# Side-chain chemistry of a minibinder at the strand edge of an S26 signal peptidase

An exposed strand edge poses a double chemical problem. Its backbone offers hydrogen bonds to a partner strand, but the side chains around it mix charged groups with nonpolar surface, and a binder has to accommodate both. The site considered here, on an S26 family signal peptidase from Sphingomonadales, is of this kind, with arginines and lysines lying among tryptophan, methionine and leucine.

Target sequence: MLLSSSWAQRTLALAGGLSALGAWSWVDAFAHDHLFLVNRTGSLPNWAFFIERQKHAALGDTVFFVPPNDPLVVAHFGREPAPFGKIVYAVAGDEVVHRGNVVLVRSAGTKEWRMVALTKPLSMRGERLEAGPSGTIPPGCLYVGTPHKHGFDSRYKAIGFVCRDRLIGVAKAMIL

Starting design, a 63-residue minibinder: MTAEEREFARLARRLVRRLFPGPFTIEVRRGKPPGSNEPSLWVAVRLASGETVYIPPMEEDEL

This is the structural model for those sequences.
């Protein structure tokens, strides 16, 4: 018969929690290849991301990276901003083209373009937003974005391509 | 075609006409657009060059 009483379940949960605290040093060794990010803003309570640092990023993956030290980034997020999480829209070898305010990408060797962003000339604060890079994405770099019209990502020069030197890792679905 | 699909097609046609010379055809589709894991409404545009452009949902104030 399983322990069905609430006292037994609470006791096992407490013992499990204490065991998890005692295993904290082992988690530190495990985190060598993984990173656990928790939303510390309080606006999105109770969810977190596991980051797999050595996974190759693919189309549709969410990646976390250190934003560049651009004046626009510093103005909005400070000199030590939290990592940005964005979706991989294109990978190394893919092509990026700007037509007016529309950003198009295609995978190498295809005739299929995807509209991934619309650029705006000014931020919500009235700051100049310069269009991001175009052309073939360099080795070790990604084009990242979000579906939001106010997204701050590779569509603008201030972020640009996300390359290996700023890439923290690839997020997995939250299991906890 | 629903009213939402018709309006989306109208916006996509307006955008493509602005950006690309020549004739084109459009088709509104449902399902996962290329490069996304999230199902949505989207538009496939076939250009005269034989190239295809996939357009996700957008708002009129973005044009």
């Amino acid at each position: 018969m399983l322990l069905s009483s609430s006292w037994a379940q609470r006791t096992l949960a407490l013992a499990g929690g204490l065991s998890a605290l005692g295993a904290w040093s082992w988690v530190d060794a495990f985190a060598h290849d993984h990173l656990f990010l928790v939303n510390r803003t309080g606006s999105l309570p109770n969810w977190a991301f596991f980051i797999e640092r050595q996974k190759h990023a693919a189309l549709g993956d969410t990646v976390f990276f250190v934003p560049p030290n651009d004046p626009l980034v510093v103005a909005h997020f400070g000199r030590e901003p939290a990592p940005f999480g964005k979706i991989v829209y294109a990978v190394a070898g893919d092509e990026v083209v700007h037509r007016g305010n529309v950003v198009l990408v295609r995978s190498a060797g295809t005739k299929e373009w995807r509209m991934v962003a619309l650029t705006k000339p000014l931020s919500m604060r009235g700051e100049r937003l310069e269009a991001g890079p175009s052309g073939t994405i360099p080795p070790g770099c990604l084009y990242v974005g979000t579906p939001h019209k106010h997204g701050f990502d590779s569509r603008y020069k201030a972020i640009g391509f996300v390359c290996r030197d700023r890439l923290i890792g690839v997020a997995k679905a939250m299991i906890l | 075609m629903t009213a939402e699909e018709r309006e989306f097609a109208r916006l996509a046609r307006r955008l493509v006409r602005r950006l690309f010379p020549g004739p084109f055809t459009i088709e509104v589709r449902r399902g996962k657009p290329p490069g996304s894991n999230e199902p949505s409404l989207w538009v496939a545009v076939r250009l005269a060059s034989g190239e295809t452009v996939y357009i996700p949902p957008m708002e009129e104030d973005e044009l």

All structures are computed, and every statement about binding rests on a prediction of interface quality, not on a measurement.

In the starting model, the binder's third strand pairs with the target backbone through Thr52 and Tyr54, along target residues Lys111 to Met115. The binder's first helix and the following loop meet target Arg99, Asn101 and Val102, while its acidic tail reaches target Leu118 and Lys149. Each variant is made from, and compared with, the best design so far, called the incumbent. Substitutions always refer to the binder.

## 1. Binder positions 18, 20 and 53

Arg18→Gln, Phe20→Leu and Val53→Leu together are predicted to weaken binding greatly. In the incumbent, Arg18 hydrogen-bonds to target Asn101, Phe20 rests against target Arg99, and Val53 grazes target Leu104 and Trp113. The variant cannot be placed reliably on the target, and the loss cannot be assigned to any one substitution.

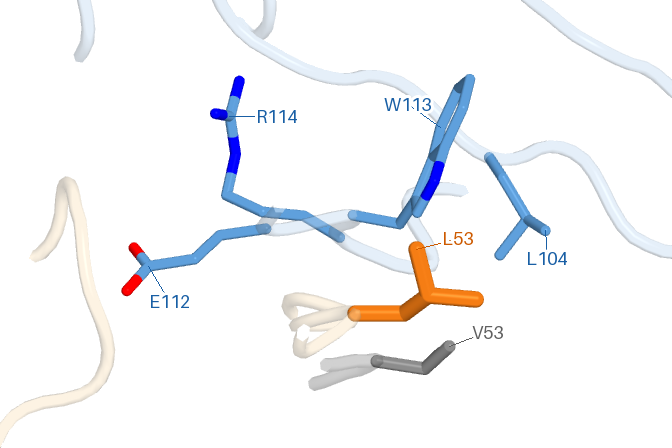
Val53→Leu near target Leu104 and Trp113, overlaid on the incumbent's pose, with the old side chain gray, the new one orange and target residues blue. Throughout, dashed lines are the polar contacts of just the one model drawn; the text follows the consensus of the predictions, so the two can differ.

## 2. Binder position 62

With Glu62→Tyr, the design is predicted to bind more weakly. Glutamate lies against target Leu118 and Lys149, whereas tyrosine only brushes Leu118. The binder shifts, bringing its Leu15 and Met58 onto target Met115 but breaking the salt bridge from its Glu59 to target Lys149. The bulky ring appears to fit poorly where a slender polar chain sat.

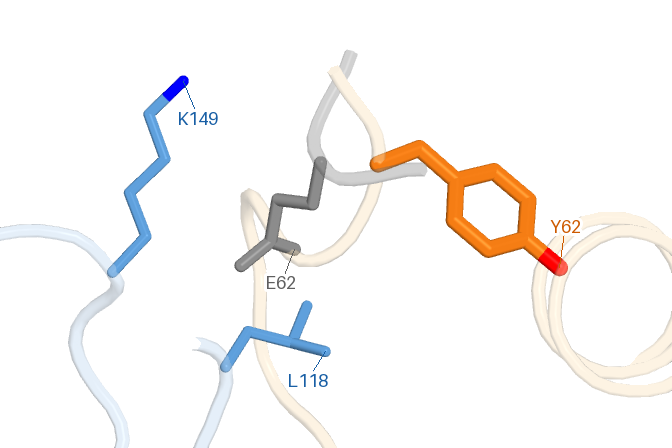
Glu62→Tyr beside target Leu118 and Lys149.

## 3. Binder positions 20, 61 and 62

The combination of Phe20→Leu, Asp61→Gly and Glu62→Lys is strongly disfavored by the calculation, which finds no dependable pose. Binder Asp61 forms a salt bridge with target Lys149 in the incumbent. Removing it while putting a positive charge next door could repel that lysine, although the ring facing target Arg99 is lost as well.

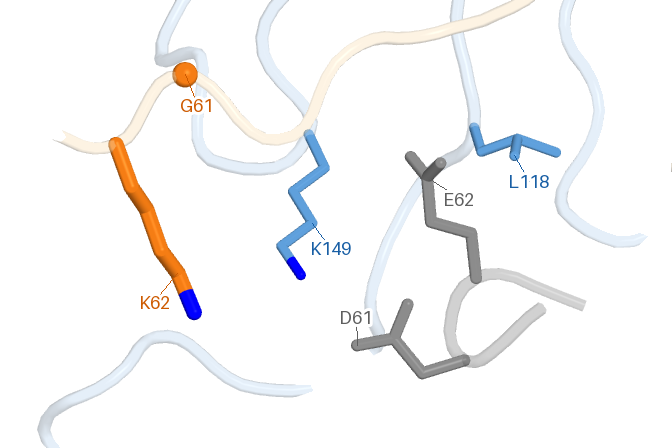
Glu62→Lys and Asp61→Gly near target Leu118 and Lys149, overlaid on the incumbent's pose.

## 4. Binder position 20

Phe20→His is predicted to impair binding severely. This substitution alone is enough to leave the binding geometry uncertain. Histidine is aromatic but smaller and more polar than phenylalanine, so the contact with target Arg99 seems to need more than aromaticity. A broad six-membered ring is generally a better partner for an arginine side chain.

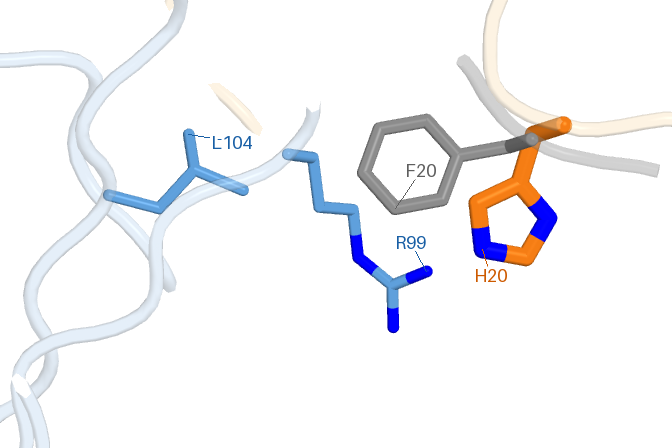
Phe20→His near target Arg99 and Leu104, overlaid on the incumbent's pose.

## 5. Binder position 18

The Arg18→Met variant is predicted to bind more weakly. Arginine hydrogen-bonds to target Asn101, while methionine makes no lasting contact with the target. The replacement keeps a long, flexible chain but has no donor group, which suggests that the polar tip is the useful part.

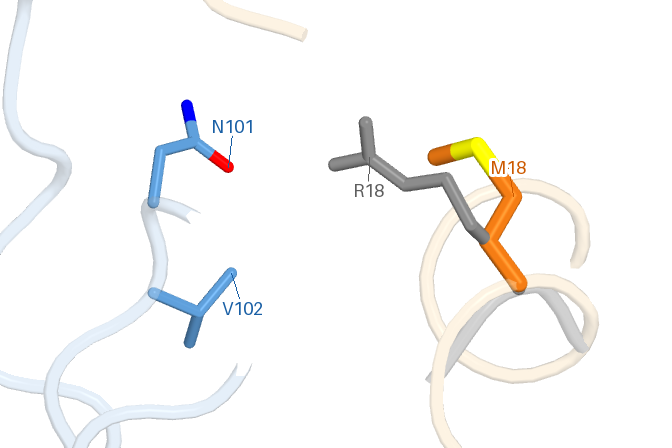
Arg18→Met beside target Asn101 and Val102.

## 6. Binder positions 20, 55 and 56

Phe20→Ile, Ile55→Arg and Pro56→Ala are predicted to weaken binding sharply, and no credible complex emerges. In the incumbent, Ile55 and Pro56 give target Met115 a nonpolar surface to lie on. A charge and a shortened side chain probably suit methionine less well, but their effect cannot be separated from the removal of the ring at binder position 20.

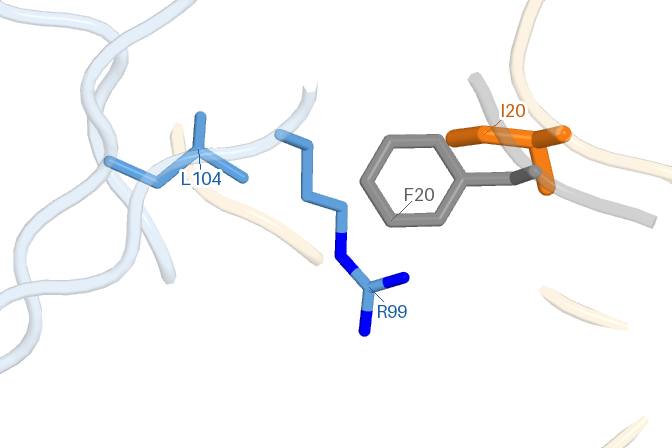
Phe20→Ile near target Arg99 and Leu104, overlaid on the incumbent's pose.

## 7. Binder position 37

Asn37→His leaves predicted binding essentially unchanged. Asparagine makes only a glancing contact with target Gly60, whereas histidine settles against that residue and hydrogen-bonds to its backbone. An added hydrogen bond need not bring a gain, perhaps because exposed groups bond to water about equally well. The substitution is not retained.

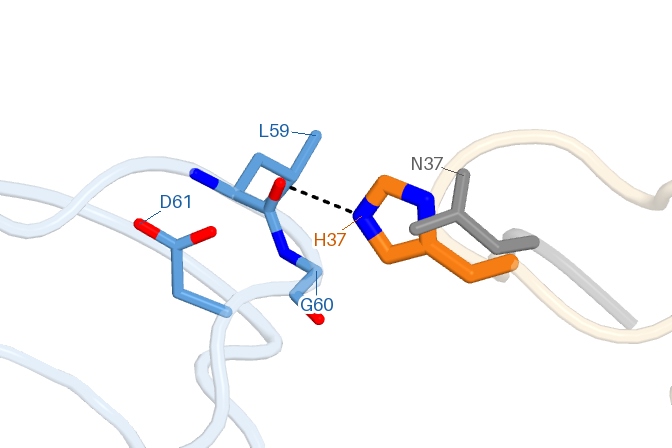
Asn37→His beside target Leu59, Gly60 and Asp61.

## 8. Binder position 51

Glu51→Gln is disfavored by the calculation. Glutamate forms a salt bridge with target Arg106, lies against target Lys111 and hydrogen-bonds to target Trp113, whose side it also touches. Glutamine keeps only the packing with Trp113. The two side chains have nearly the same shape, so the negative charge is the likely asset in this basic neighborhood.

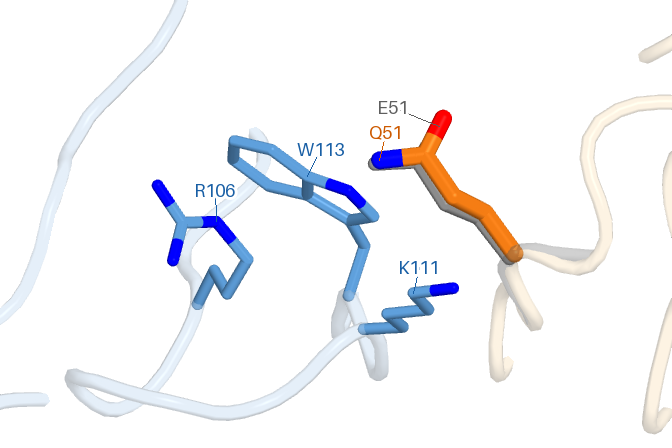
Glu51→Gln among target Arg106, Lys111 and Trp113.

## 9. Binder positions 37 and 62

Asn37→Lys with Glu62→Gln is predicted to strengthen binding, and this variant becomes the incumbent. Lysine lies along target Gly60 and forms a salt bridge with target Asp61, a charge pairing unavailable to asparagine. Glutamine preserves the contacts with target Leu118 and Lys149, and binder Leu15 gains one with target Met115. The salt bridge is a plausible source of the gain, but neither substitution is tested alone.

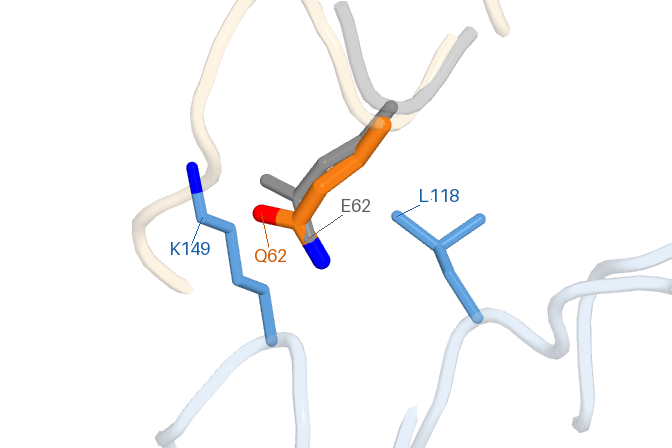
Glu62→Gln beside target Leu118 and Lys149.

## 10. Binder positions 55 and 61

Carrying Ile55→Glu and Asp61→Leu, the design is predicted to bind far more weakly and has no well-defined position on the target. Both substitutions invert the local chemistry. A carboxylate replaces the hydrocarbon against target Met115, and a hydrocarbon replaces the carboxylate paired with target Lys149. Either mismatch could account for the result.

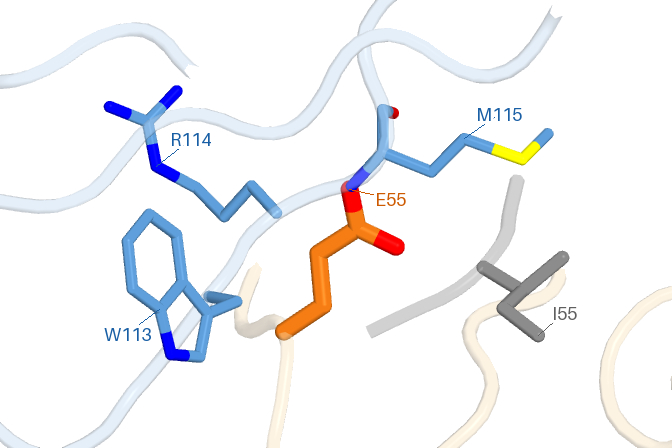
Ile55→Glu near target Trp113, Arg114 and Met115, overlaid on the incumbent's pose.

## 11. Binder positions 55 and 59

Ile55→Leu and Glu59→Asp make little difference to predicted binding, and the incumbent stands. Leucine still covers target Met115, and the shorter aspartate keeps the salt bridge to target Lys149 while giving up the packing against it. Binder Leu15 also loses touch with target Met115. These positions appear to tolerate small changes of shape that preserve chemical class.

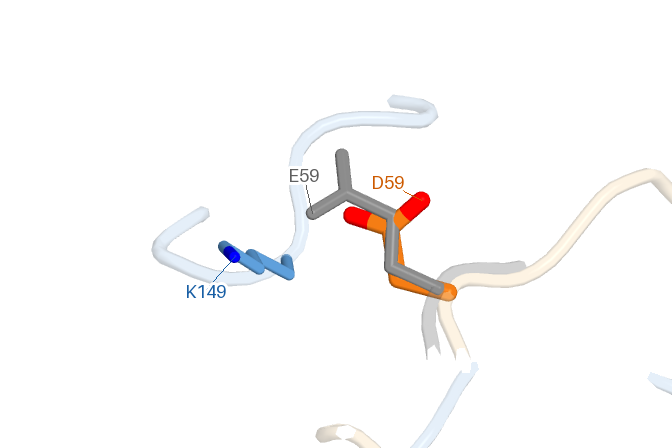
Glu59→Asp beside target Lys149.

## 12. Binder positions 20, 57 and 58

Together, Phe20→Val, Pro57→Ala and Met58→Phe are predicted to impair binding greatly. In the incumbent, Met58 touches target Leu118, and Pro57 has no consistent partner but may stiffen the loop. Valine removes the ring from target Arg99, which fits the earlier losses at position 20. With no reliable model of the variant, the individual effects remain unresolved.

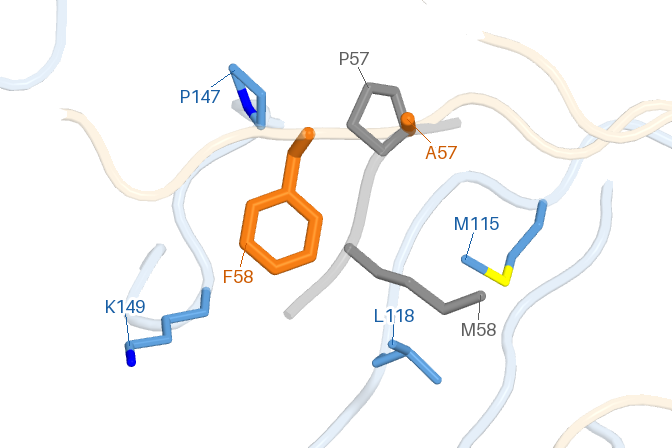
Met58→Phe and Pro57→Ala near target Met115, Leu118 and Lys149, overlaid on the incumbent's pose.

## 13. Binder positions 20 and 59

Phe20→Lys paired with Glu59→Lys is heavily disfavored by the calculation. The original residues meet target Arg99 and Lys149, respectively, so each substitution puts a positive charge where it would face another. The binder adopts a different pose in which neither new lysine holds a contact, consistent with repulsion at one or both places.

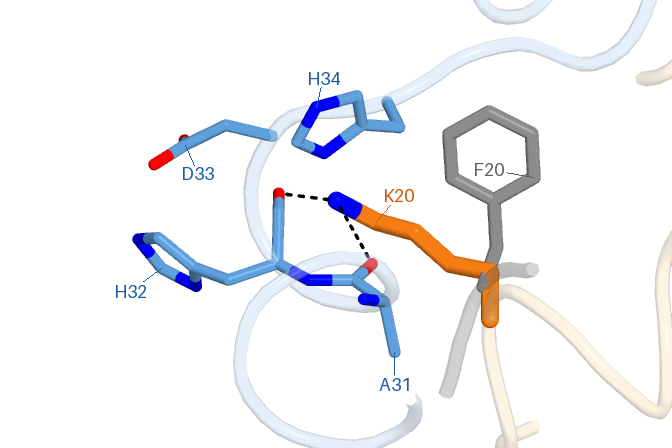
Phe20→Lys with target Ala31, His32, Asp33 and His34, the incumbent binder being overlaid on the variant's pose.

## 14. Binder positions 51, 56 and 61

The variant with Glu51→Lys, Pro56→Ala and Asp61→Met is predicted to bind much more weakly. Glu51 still contacts target Lys111 and Trp113 in the incumbent, although its bridge to target Arg106 is no longer seen. The substitutions reverse that charge, trim the surface offered to target Met115 and remove an acid from target Lys149. No trustworthy pose shows which matters most.

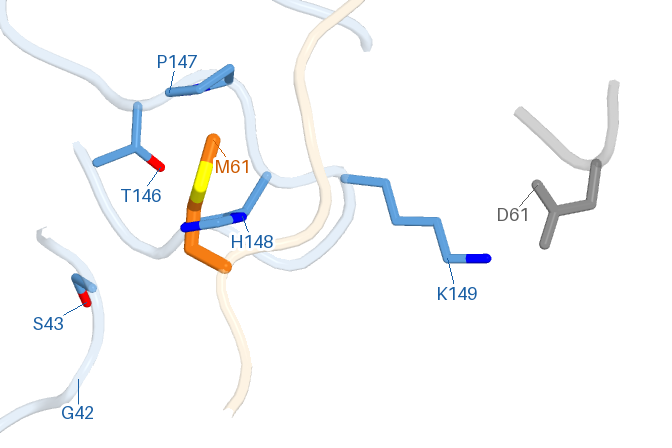
Asp61→Met near target Pro147, His148 and Lys149, overlaid on the incumbent's pose.

## 15. Binder positions 51, 54 and 59

Glu51→Arg, Tyr54→Gln and Glu59→Gln are predicted to weaken binding drastically, leaving the binder's placement undetermined. Tyr54 lies against target Glu112 and Arg114 while its backbone pairs with target Trp113 and Met115. Glutamine could in principle keep that pairing, but it lacks the ring's flat surface. The accompanying loss of acids near target Lys111 and Lys149 may matter as much.

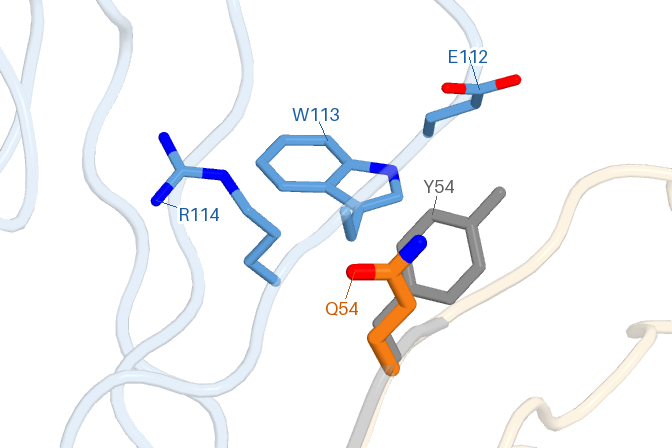
Tyr54→Gln near target Glu112, Trp113 and Arg114, overlaid on the incumbent's pose.

## 16. Binder position 58

With Met58→Phe alone, the design is predicted to bind more tightly, and it becomes the incumbent. Methionine touches only target Leu118, whereas phenylalanine spans target Met115 and Leu118, probably burying more of this nonpolar patch. The same substitution appears in variant 12, whose loss therefore points to Phe20→Val, Pro57→Ala or their interplay with it.

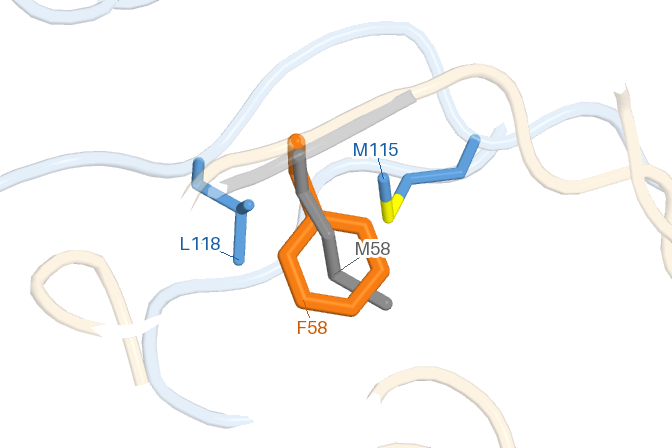
Met58→Phe beside target Met115 and Leu118.

## 17. Binder positions 8, 20 and 42

Phe8→Asn, Phe20→Tyr and Trp42→Tyr are predicted to improve binding, and all three are carried forward. Tyrosine keeps a six-membered ring against target Arg99, unlike the earlier replacements at position 20. Binder positions 8 and 42 make no persistent target contact before or after, and binder Leu15 loses its contact with target Met115. The contacts do not explain the gain, which can be credited only to the set.

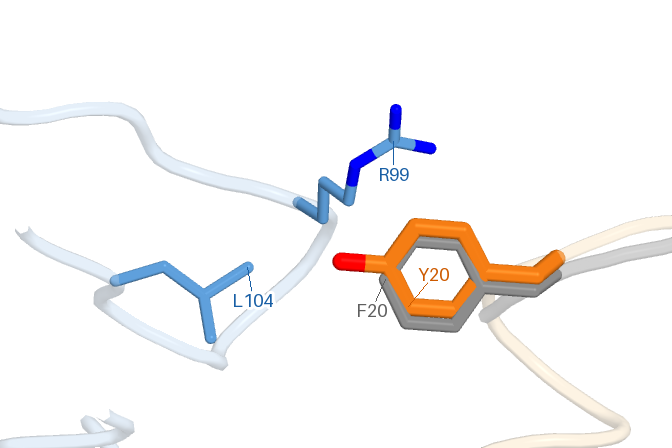
Phe20→Tyr beside target Arg99 and Leu104.

## 18. Binder positions 19, 37 and 52

The set Leu19→Val, Lys37→Asp and Thr52→Gln is strongly disfavored by the calculation and yields no convincing complex. Leu19 lies against target Arg99 and Val102, which the shorter valine may not reach. Aspartate would turn the salt bridge with target Asp61 into a meeting of like charges. Glutamine may also support strand pairing with target Lys111 and Trp113 less well than β-branched threonine. None of these possibilities is isolated.

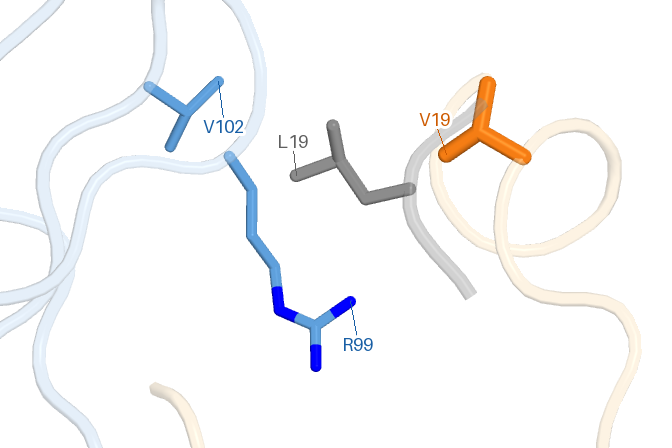
Leu19→Val near target Arg99 and Val102, overlaid on the incumbent's pose.

## 19. Binder positions 51 and 54

Glu51→Tyr with Tyr54→His is predicted to impair binding severely, and the binder again has no reliable placement. Tyrosine removes the carboxylate near target Lys111 and Trp113, and histidine offers a smaller ring to target Glu112 and Arg114. The result agrees with the cost of Glu51→Gln, but it does not establish the separate contribution of position 54.

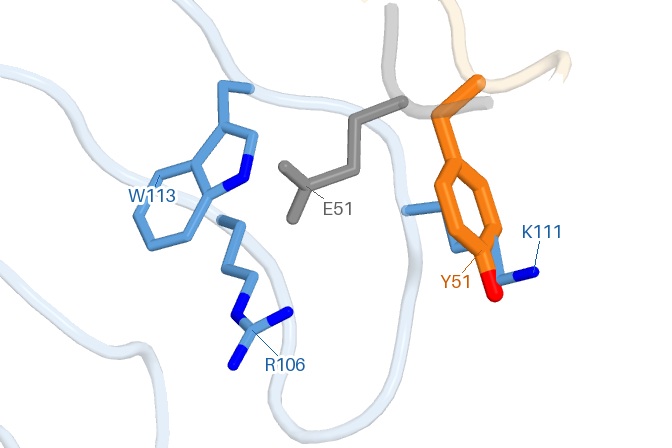
Glu51→Tyr near target Arg106, Lys111 and Trp113, overlaid on the incumbent's pose.

## The resulting design and the preferences of the site

The best design overall is variant 17, which carries Phe8→Asn, Phe20→Tyr, Asn37→Lys, Trp42→Tyr, Met58→Phe and Glu62→Gln. It is predicted to bind far more tightly than the starting design, and its interface is modelled with confidence.

Final sequence: MTAEERENARLARRLVRRLYPGPFTIEVRRGKPPGSKEPSLYVAVRLASGETVYIPPFEEDQL

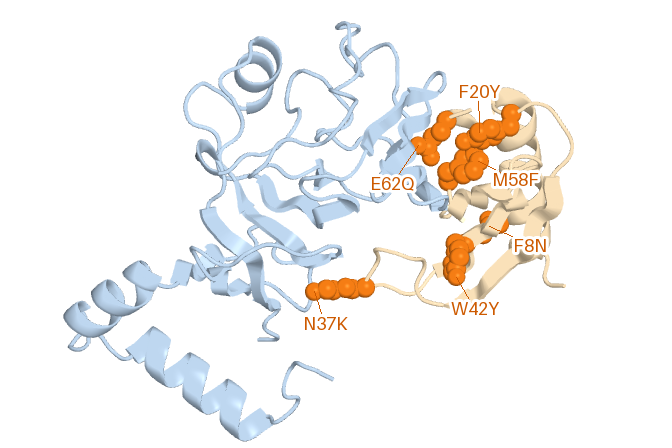
The final complex, with the target pale blue, the binder pale orange and the side chains that differ from the start shown as orange spheres.

The predictions favor a binder that keeps Thr52 and Tyr54 paired with the target strand and matches each neighboring patch. Binder positions 55, 56 and 58 supply nonpolar cover for target Met115, with phenylalanine at 58 extending it to target Leu118, while binder Leu15 and Leu19 cover target Val102. Position 20 calls for phenylalanine or tyrosine against target Arg99.

Among the binder's polar residues, the predictions favor glutamate at 51, acids at 59 and 61 for target Lys149, and a slender glutamine or glutamate at 62. Lysine at 37, facing target Asp61, belongs to a favored pair of substitutions. Arginine is preferred to methionine at 18, although its hydrogen bond is absent from the final model.

Single substitutions argue against histidine at 20, a neutral amide at 51 and tyrosine at 62. Combined substitutions argue, less directly, against nonaromatic residues at 20, smaller side chains at 54, charges beside target Met115, and removing or reversing the acids that face the target's lysines.